Interviewer: What surface does this antibody Fv cover?

Designer: A patch of strands, loops and a short helix on MJ1618, an uncharacterized Methanocaldococcus jannaschii protein, where aromatic and acidic side chains mingle. Every structure and binding effect here is computed, not measured.

Interviewer: The target sequence is: MITMKIIKTEYDKIKPYITKDGSIIRELLHPNIYKGVKQSLAEAIVPVGSKTLLHKHYTSEEIYYILEGRGLMTLDNEKFEVKKGDTIYIPPKTPHKIENIGNVPLKILCCSYPPYSHEDTEILE

The starting design is: VH: QVQLVQSGAEVKKPGSSVKVSCKASGGDFDEAGYSWVRQAPGQGLEYLGWILLGRGLIKYNEKFKGRVTITADKSTSTAYMELSSLRSEDTAVYYCARREEEYYDDSDYGEYWGQGTMVTVSS VL: DVVMTQSPLSLPVTLGQPASISCRSSQSVVDIRGFDELYWFQQRPGQSPRRLIYKASNRDSGVPDRFSGSGSGTDFTLKISRVEAEDVGVYYCMQFRNARVTFGQGTKLEIK

In silico complex, binder last:
Amino acid sequence: MITMKIIKTEYDKIKPYITKDGSIIRELLHPNIYKGVKQSLAEAIVPVGSKTLLHKHYTSEEIYYILEGRGLMTLDNEKFEVKKGDTIYIPPKTPHKIENIGNVPLKILCCSYPPYSHEDTEILE
Amino acid sequence: QVQLVQSGAEVKKPGSSVKVSCKASGGDFDEAGYSWVRQAPGQGLEYLGWILLGRGLIKYNEKFKGRVTITADKSTSTAYMELSSLRSEDTAVYYCARREEEYYDDSDYGEYWGQGTMVTVSS
Amino acid sequence: DVVMTQSPLSLPVTLGQPASISCRSSQSVVDIRGFDELYWFQQRPGQSPRRLIYKASNRDSGVPDRFSGSGSGTDFTLKISRVEAEDVGVYYCMQFRNARVTFGQGTKLEIK
């Protein structure tokens, strides 16, 4: 029995999904594809003039890493600007959203532990 | 191939409690939620709540707040629903259902139902 | 809570004719992923419910192609292109947005 397998995904082979708010999501790594993986990694692209819905995760913590663009982050009761290279920690049960306030697409890496799931996610608006 | 087998029919007096079991075989017990739904004679489906043990998540229908308790035991792959302070209007068939945890894709997330457990509440 | 309203509640249909059942939600059932969290169930007399359609328009495995789902947002339809005797039963819509479950009242389909 093999106890380790190499897990590699290729960006160009991942089919994106378009969310209700128009964001483009690529699931770069998720346990749905590779059983036993304990984290998920996604790329989110928020178009110019767009924002995500306010939401929270009951069990997952998240890390956002800003790849490109400028955003206005809402985290619980705080609002602050974010830019390329910034890292944001989002604790479980914490309402959050991000708005593209720049003139280019806002690109974000989203890491989640435990992995994203529908049952774990509450839309607040 | 997932199968759900529920405990047998129960006859209860008003004011007592009932605990219905739902034993799962096949699939990973931790990777699914277990829902409880009831149906009074001649009536529609009514949701009670669900448990997803792998996340430590439980959700209840507010209508039953304080009367329903949903639990699970991974070692026996069994989900439980307990309804307390029984009334005659709680007479119903109680179903368990298994629903796979949903991720960010459009996959067919499986759903399976138990055979139902008749609970009759009579004075 | 999201209220799910079905119409009609009683649906007598001539064998071989089409049938259509409407389900409306009090608010959008589209989740953050962009999916309509709308499901259709069939319950034959004396049996457990059986899922027919997931995410508004996708047939479950083993469901005949005479069943189809359509709609989005708040308005959904289940259609049976040619009703057969085995289709007798009660049909329910269900929503699962925010992992909260609400059923419609049910539509009883009968052969007249």

How are residues named?

Designer: Numbering is sequential along each chain. Antibody residues carry VH or VL; all others are the target's.

Interviewer: What do VH p.Lys59Leu and p.Ser107Leu do?

Designer: They probably diminish predicted binding, so the start stays. VH Leu59 still touches Tyr58 but cannot form lysine's salt bridge with Glu122, a plausible cost. VH Leu107 loses serine's faint contact with Asn32.

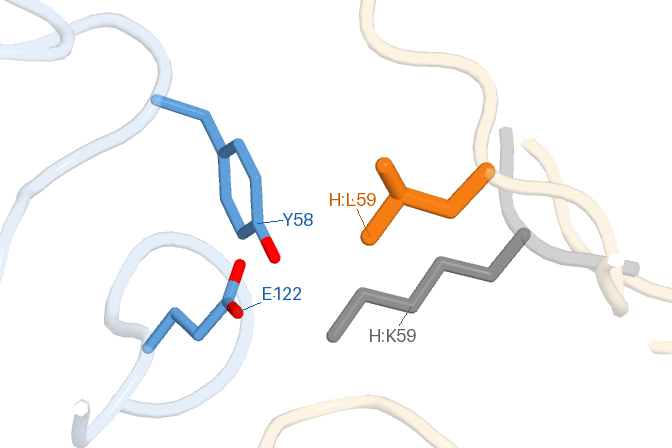
VH p.Lys59Leu beside Tyr58 and Glu122, with the old side chain gray, the new orange and target residues blue. Each close-up shows one of several predicted models, with close polar atoms joined by dashes; the discussion ignores those that don't recur across predictions.

Interviewer: And VH p.Leu57Asn with VL p.Phe96Arg and p.Asn98Val?

Designer: That ranks worse than the start. VH Asn57 still meets Tyr58 and Thr59, and VL Arg96 stays against His118 and Glu119. Valine's side chain cannot replace VL Asn98's hydrogen bond to the Ile123 backbone, which may contribute.

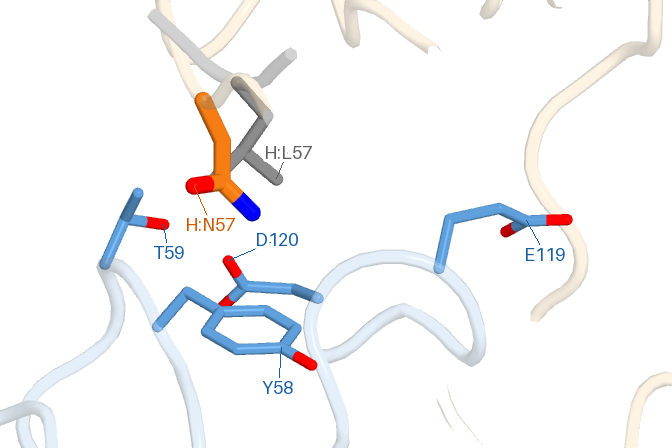
VH p.Leu57Asn near Tyr58 and Thr59.

Interviewer: What about VH p.Leu57Lys and p.Asp105Phe with VL p.Asn98Lys?

Designer: Predicted binding is far weaker. The original residues touch Tyr58, Thr59, Tyr17, Asn32 and Ile123, but this variant cannot be placed reliably, so contacts offer no explanation.

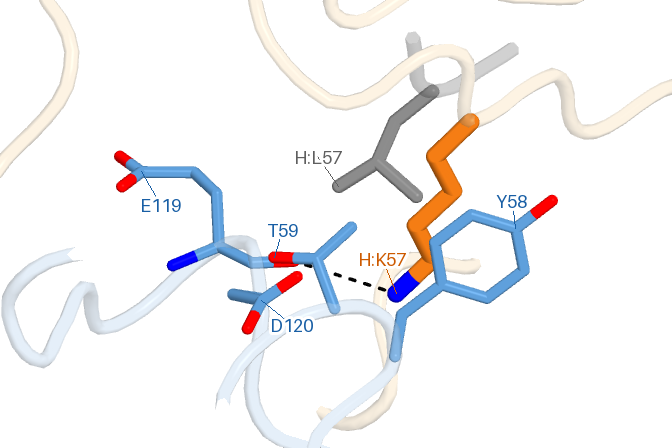
VH p.Leu57Lys with Tyr58, Thr59 and Asp120.

Interviewer: How does VH p.Tyr104Val with VL p.Asn98Arg fare?

Designer: It ranks about level with the start, which stays. The smaller VH Val104 leaves Ile25 and Tyr116, keeps Glu27 and reaches His30. VL Arg98 loses packing but preserves the bond to Ile123's backbone.

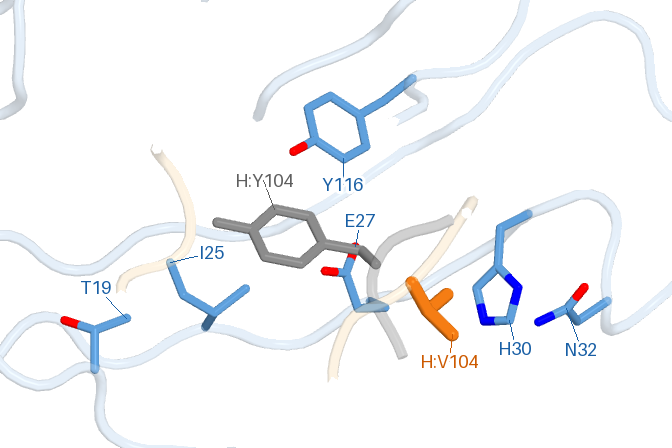
VH p.Tyr104Val among Ile25, Glu27, His30 and Tyr116.

Interviewer: And VL p.Ile32Tyr with p.Ala99Arg?

Designer: The pair is predicted to diminish binding. VL Tyr32 leaves His55 and hydrogen-bonds to Lys20 and Tyr116, while VL Arg99 adds a bond to His118. However, VL Asp31 and VL Glu37 stop packing against His118, perhaps outweighing those gains.

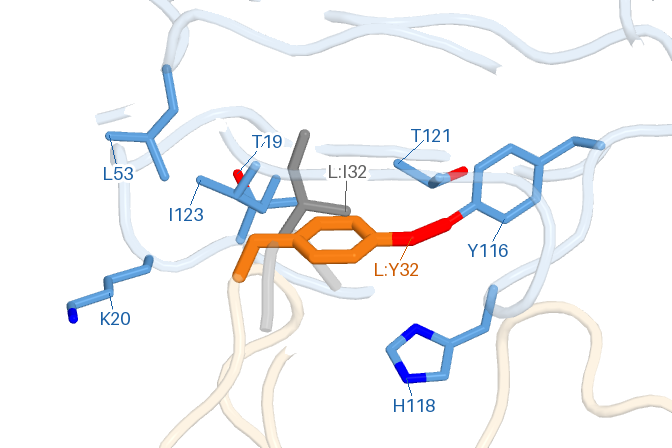
VL p.Ile32Tyr near Lys20, Tyr116 and Ile123.

Interviewer: What happens with VH p.Tyr104Pro and p.Asp105Gly?

Designer: Predicted binding is stronger, making this the best design so far. VH Pro104 keeps Glu27 and Tyr116, trades Ile25 for His30, and bonds to Asn32 through its backbone. VH Gly105 gives up aspartate's Asn32 bond and Tyr17 contact. Rigid proline beside flexible glycine may seat the loop better, though neither mutation is isolated.

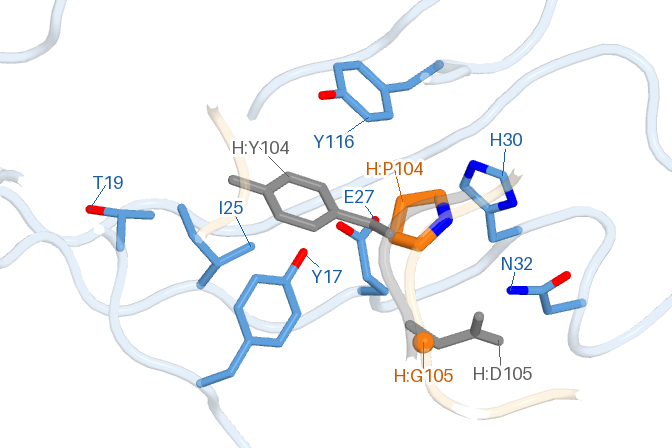
VH p.Tyr104Pro and p.Asp105Gly with Glu27, His30, Asn32 and Tyr116.

Interviewer: On that background, what about VL p.Phe35His and p.Glu37Trp?

Designer: The ranking hardly moves, so neither is kept. VL Trp37 adds a hydrogen bond to His118, while VL His35 only grazes Tyr17, where phenylalanine rests firmly. The effects may cancel.

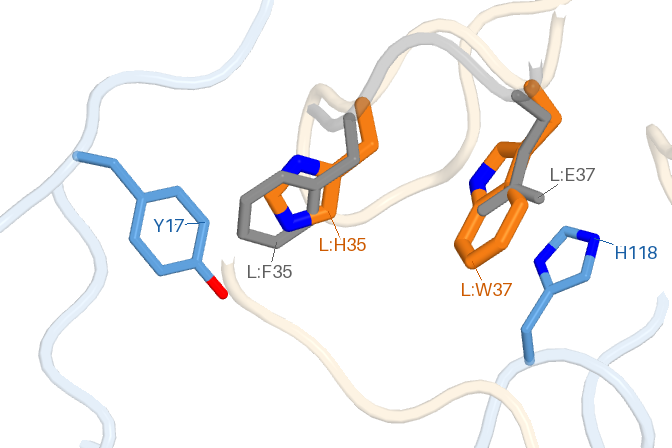
VL p.Phe35His and p.Glu37Trp beside Tyr17 and His118.

Interviewer: And VH p.Ser107Tyr with VL p.Gly34Thr?

Designer: Predicted binding is essentially unchanged, and both are dropped. VH Tyr107 meets Asn32 more fully than serine does, while VL Thr34 loses glycine's fleeting contact with Thr19 and Lys20.

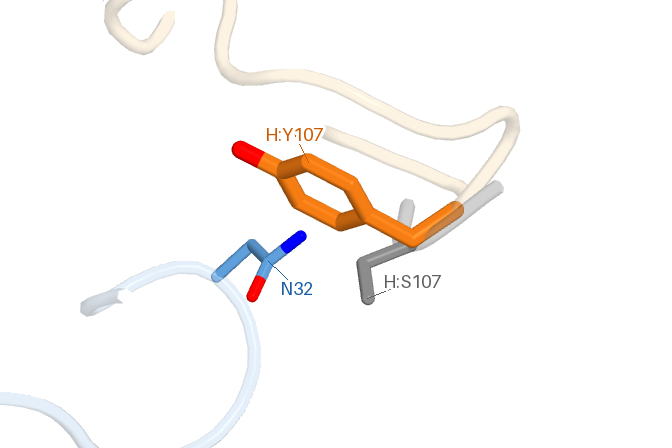
VH p.Ser107Tyr beside Asn32.

Interviewer: Suppose a step combines VL p.Phe35His, p.Glu37Trp and p.Ala99Arg?

Designer: It ranks better, and all three carry forward. Where alanine reaches only His118 and Glu119, VL Arg99 hydrogen-bonds to Tyr58 and the Glu119 backbone, lies along Thr121 and forms a salt bridge with Glu122. The other two mutations are neutral as a pair, so arginine appears decisive, its long, positive side chain suiting this acidic stretch. Context seems to matter, since it sits differently in the variant with VL Tyr32.

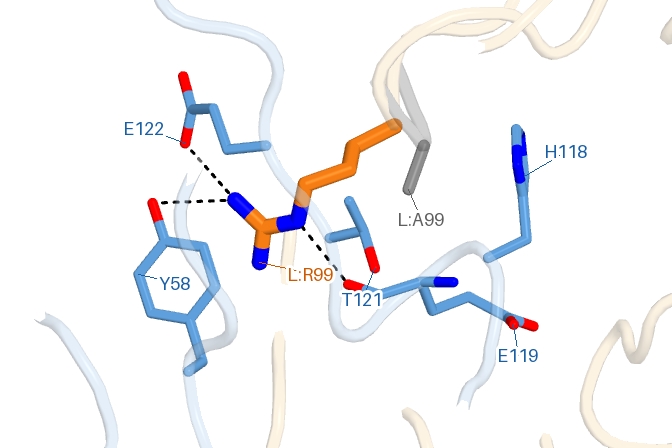
VL p.Ala99Arg among Tyr58, Glu119, Thr121 and Glu122.

Interviewer: What do VL p.Val30Gln and p.Arg97Val do from there?

Designer: They are predicted to boost binding, and both join the best design so far. Valine has no lasting contact here, whereas VL Gln30 touches Thr19 and hydrogen-bonds to the Ile18 and Lys20 backbone. VL Val97, like the arginine it replaces, only brushes the target. Glutamine's amide is the likelier cause, though the two change together.

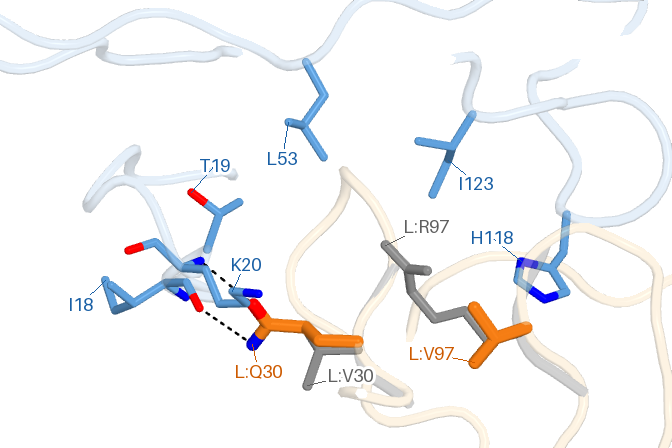
VL p.Val30Gln and p.Arg97Val with Ile18, Thr19, Lys20 and His118.

Interviewer: How about VH p.Tyr103Asn with VL p.Ile32Asn?

Designer: That step ranks far worse. VH Tyr103 spans His30, Pro31, Tyr116 and Ser117; asparagine retains only His30. VL Asn32 bonds to Tyr116 but abandons isoleucine's contacts with Leu53 and His55. Both sites probably miss the larger nonpolar surface.

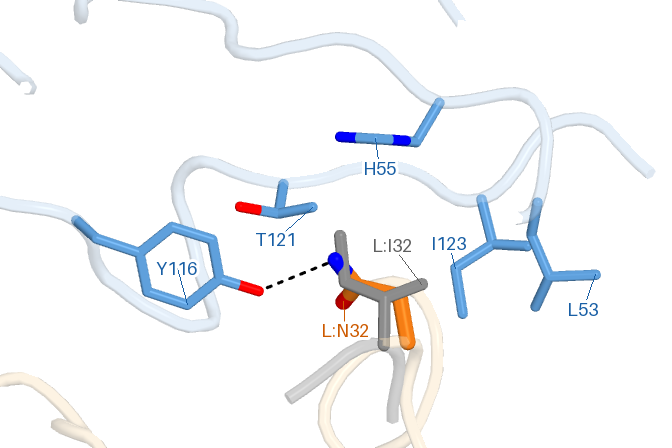
VL p.Ile32Asn among Leu53, His55, Tyr116 and Ile123.

Interviewer: And VL p.Val97Thr with p.Asn98Arg?

Designer: Predicted binding is weaker than for the best design so far. VL Thr97 skims His118 just as valine does. This time VL Arg98 loses the Ile123 backbone bond, and VL Gln30 also lets go of Ile18 and Thr19; either loss could matter.

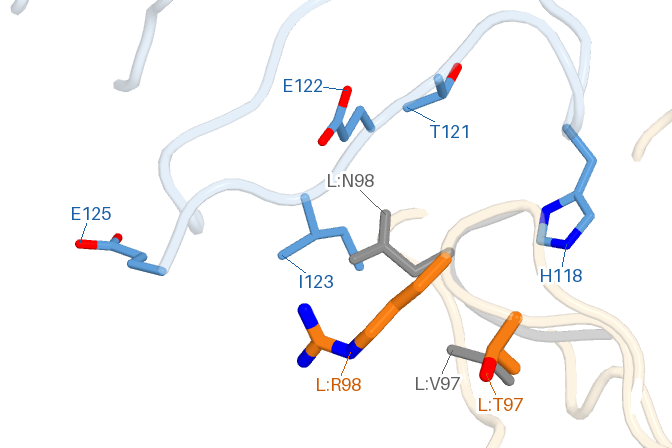
VL p.Val97Thr and p.Asn98Arg near His118, Ile123 and Glu125.

Interviewer: What about VH p.Ser107Arg with VL p.Arg99Ile?

Designer: They are predicted to diminish binding sharply. VH Arg107 keeps serine's Asn32 contacts and adds a bond to Ile33's backbone. VL Ile99 only rests against Tyr58, without arginine's hydrogen bonds. That seems the likelier cause, although VH Asp106 also loses its Lys15 salt bridge.

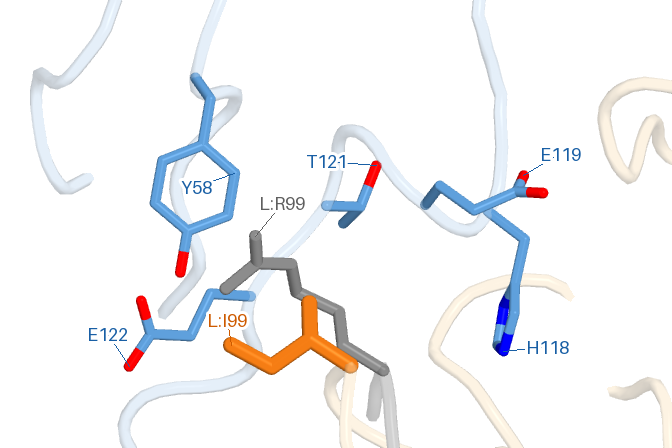
VL p.Arg99Ile with Tyr58, Glu119 and Glu122.

Interviewer: And VL p.Phe96His with p.Asn98Tyr?

Designer: This ranks far worse too. VL His96 keeps its backbone bond to His118 but not phenylalanine's packing there, and VL Tyr98 leaves Ile123 without finding a stable partner. Both may loosen the hold on this segment.

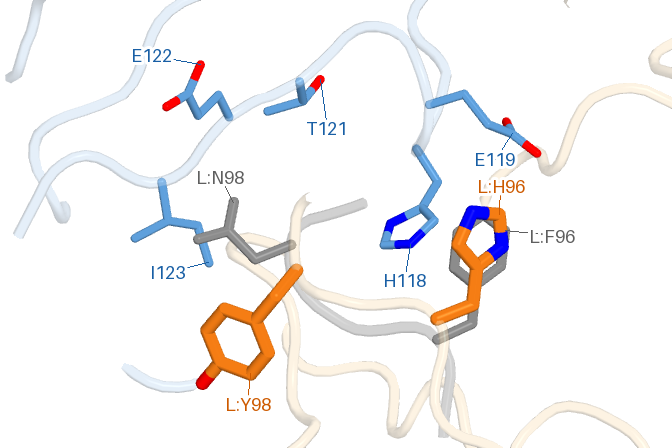
VL p.Phe96His and p.Asn98Tyr near His118, Glu119 and Ile123.

Interviewer: Which variant ranks best overall?

Designer: The one carrying VH p.Tyr104Pro and p.Asp105Gly with VL p.Val30Gln, p.Phe35His, p.Glu37Trp, p.Arg97Val and p.Ala99Arg. It ranks far better than the start, with a confidently predicted interface.

Its sequence is: VH: QVQLVQSGAEVKKPGSSVKVSCKASGGDFDEAGYSWVRQAPGQGLEYLGWILLGRGLIKYNEKFKGRVTITADKSTSTAYMELSSLRSEDTAVYYCARREEEYPGDSDYGEYWGQGTMVTVSS VL: DVVMTQSPLSLPVTLGQPASISCRSSQSVQDIRGHDWLYWFQQRPGQSPRRLIYKASNRDSGVPDRFSGSGSGTDFTLKISRVEAEDVGVYYCMQFVNRRVTFGQGTKLEIK

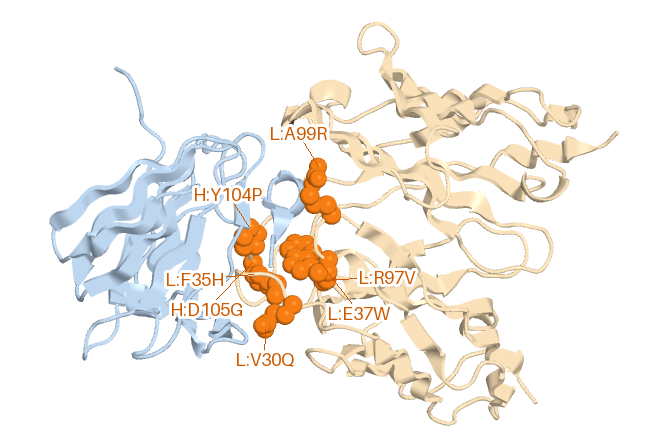
The whole final complex, target pale blue and binder pale orange, with side chains that differ from the start as orange spheres.

Interviewer: So what does this target want from a binder?

Designer: The predictions favor a close hold on the stretch from Tyr116 to Ile123. That means aromatic VL Phe96 against His118, long, positive VL Arg99 reaching Tyr58 and Glu119, and the compact amide of VL Asn98 bonding to Ile123's backbone. VH Arg55 pairs with Asp120, though no step tests it.

Around that core, they favor aromatic VH Tyr103, hydrophobic VL Ile32, proline and glycine at VH 104 and 105, and probably a polar side chain at VL 30 long enough to reach the target backbone. Judging from combined mutations, they disfavor small polar residues at VH 103 and VL 32, removing the arginine at VL 99, and replacements at VL 98 that break its hydrogen bond.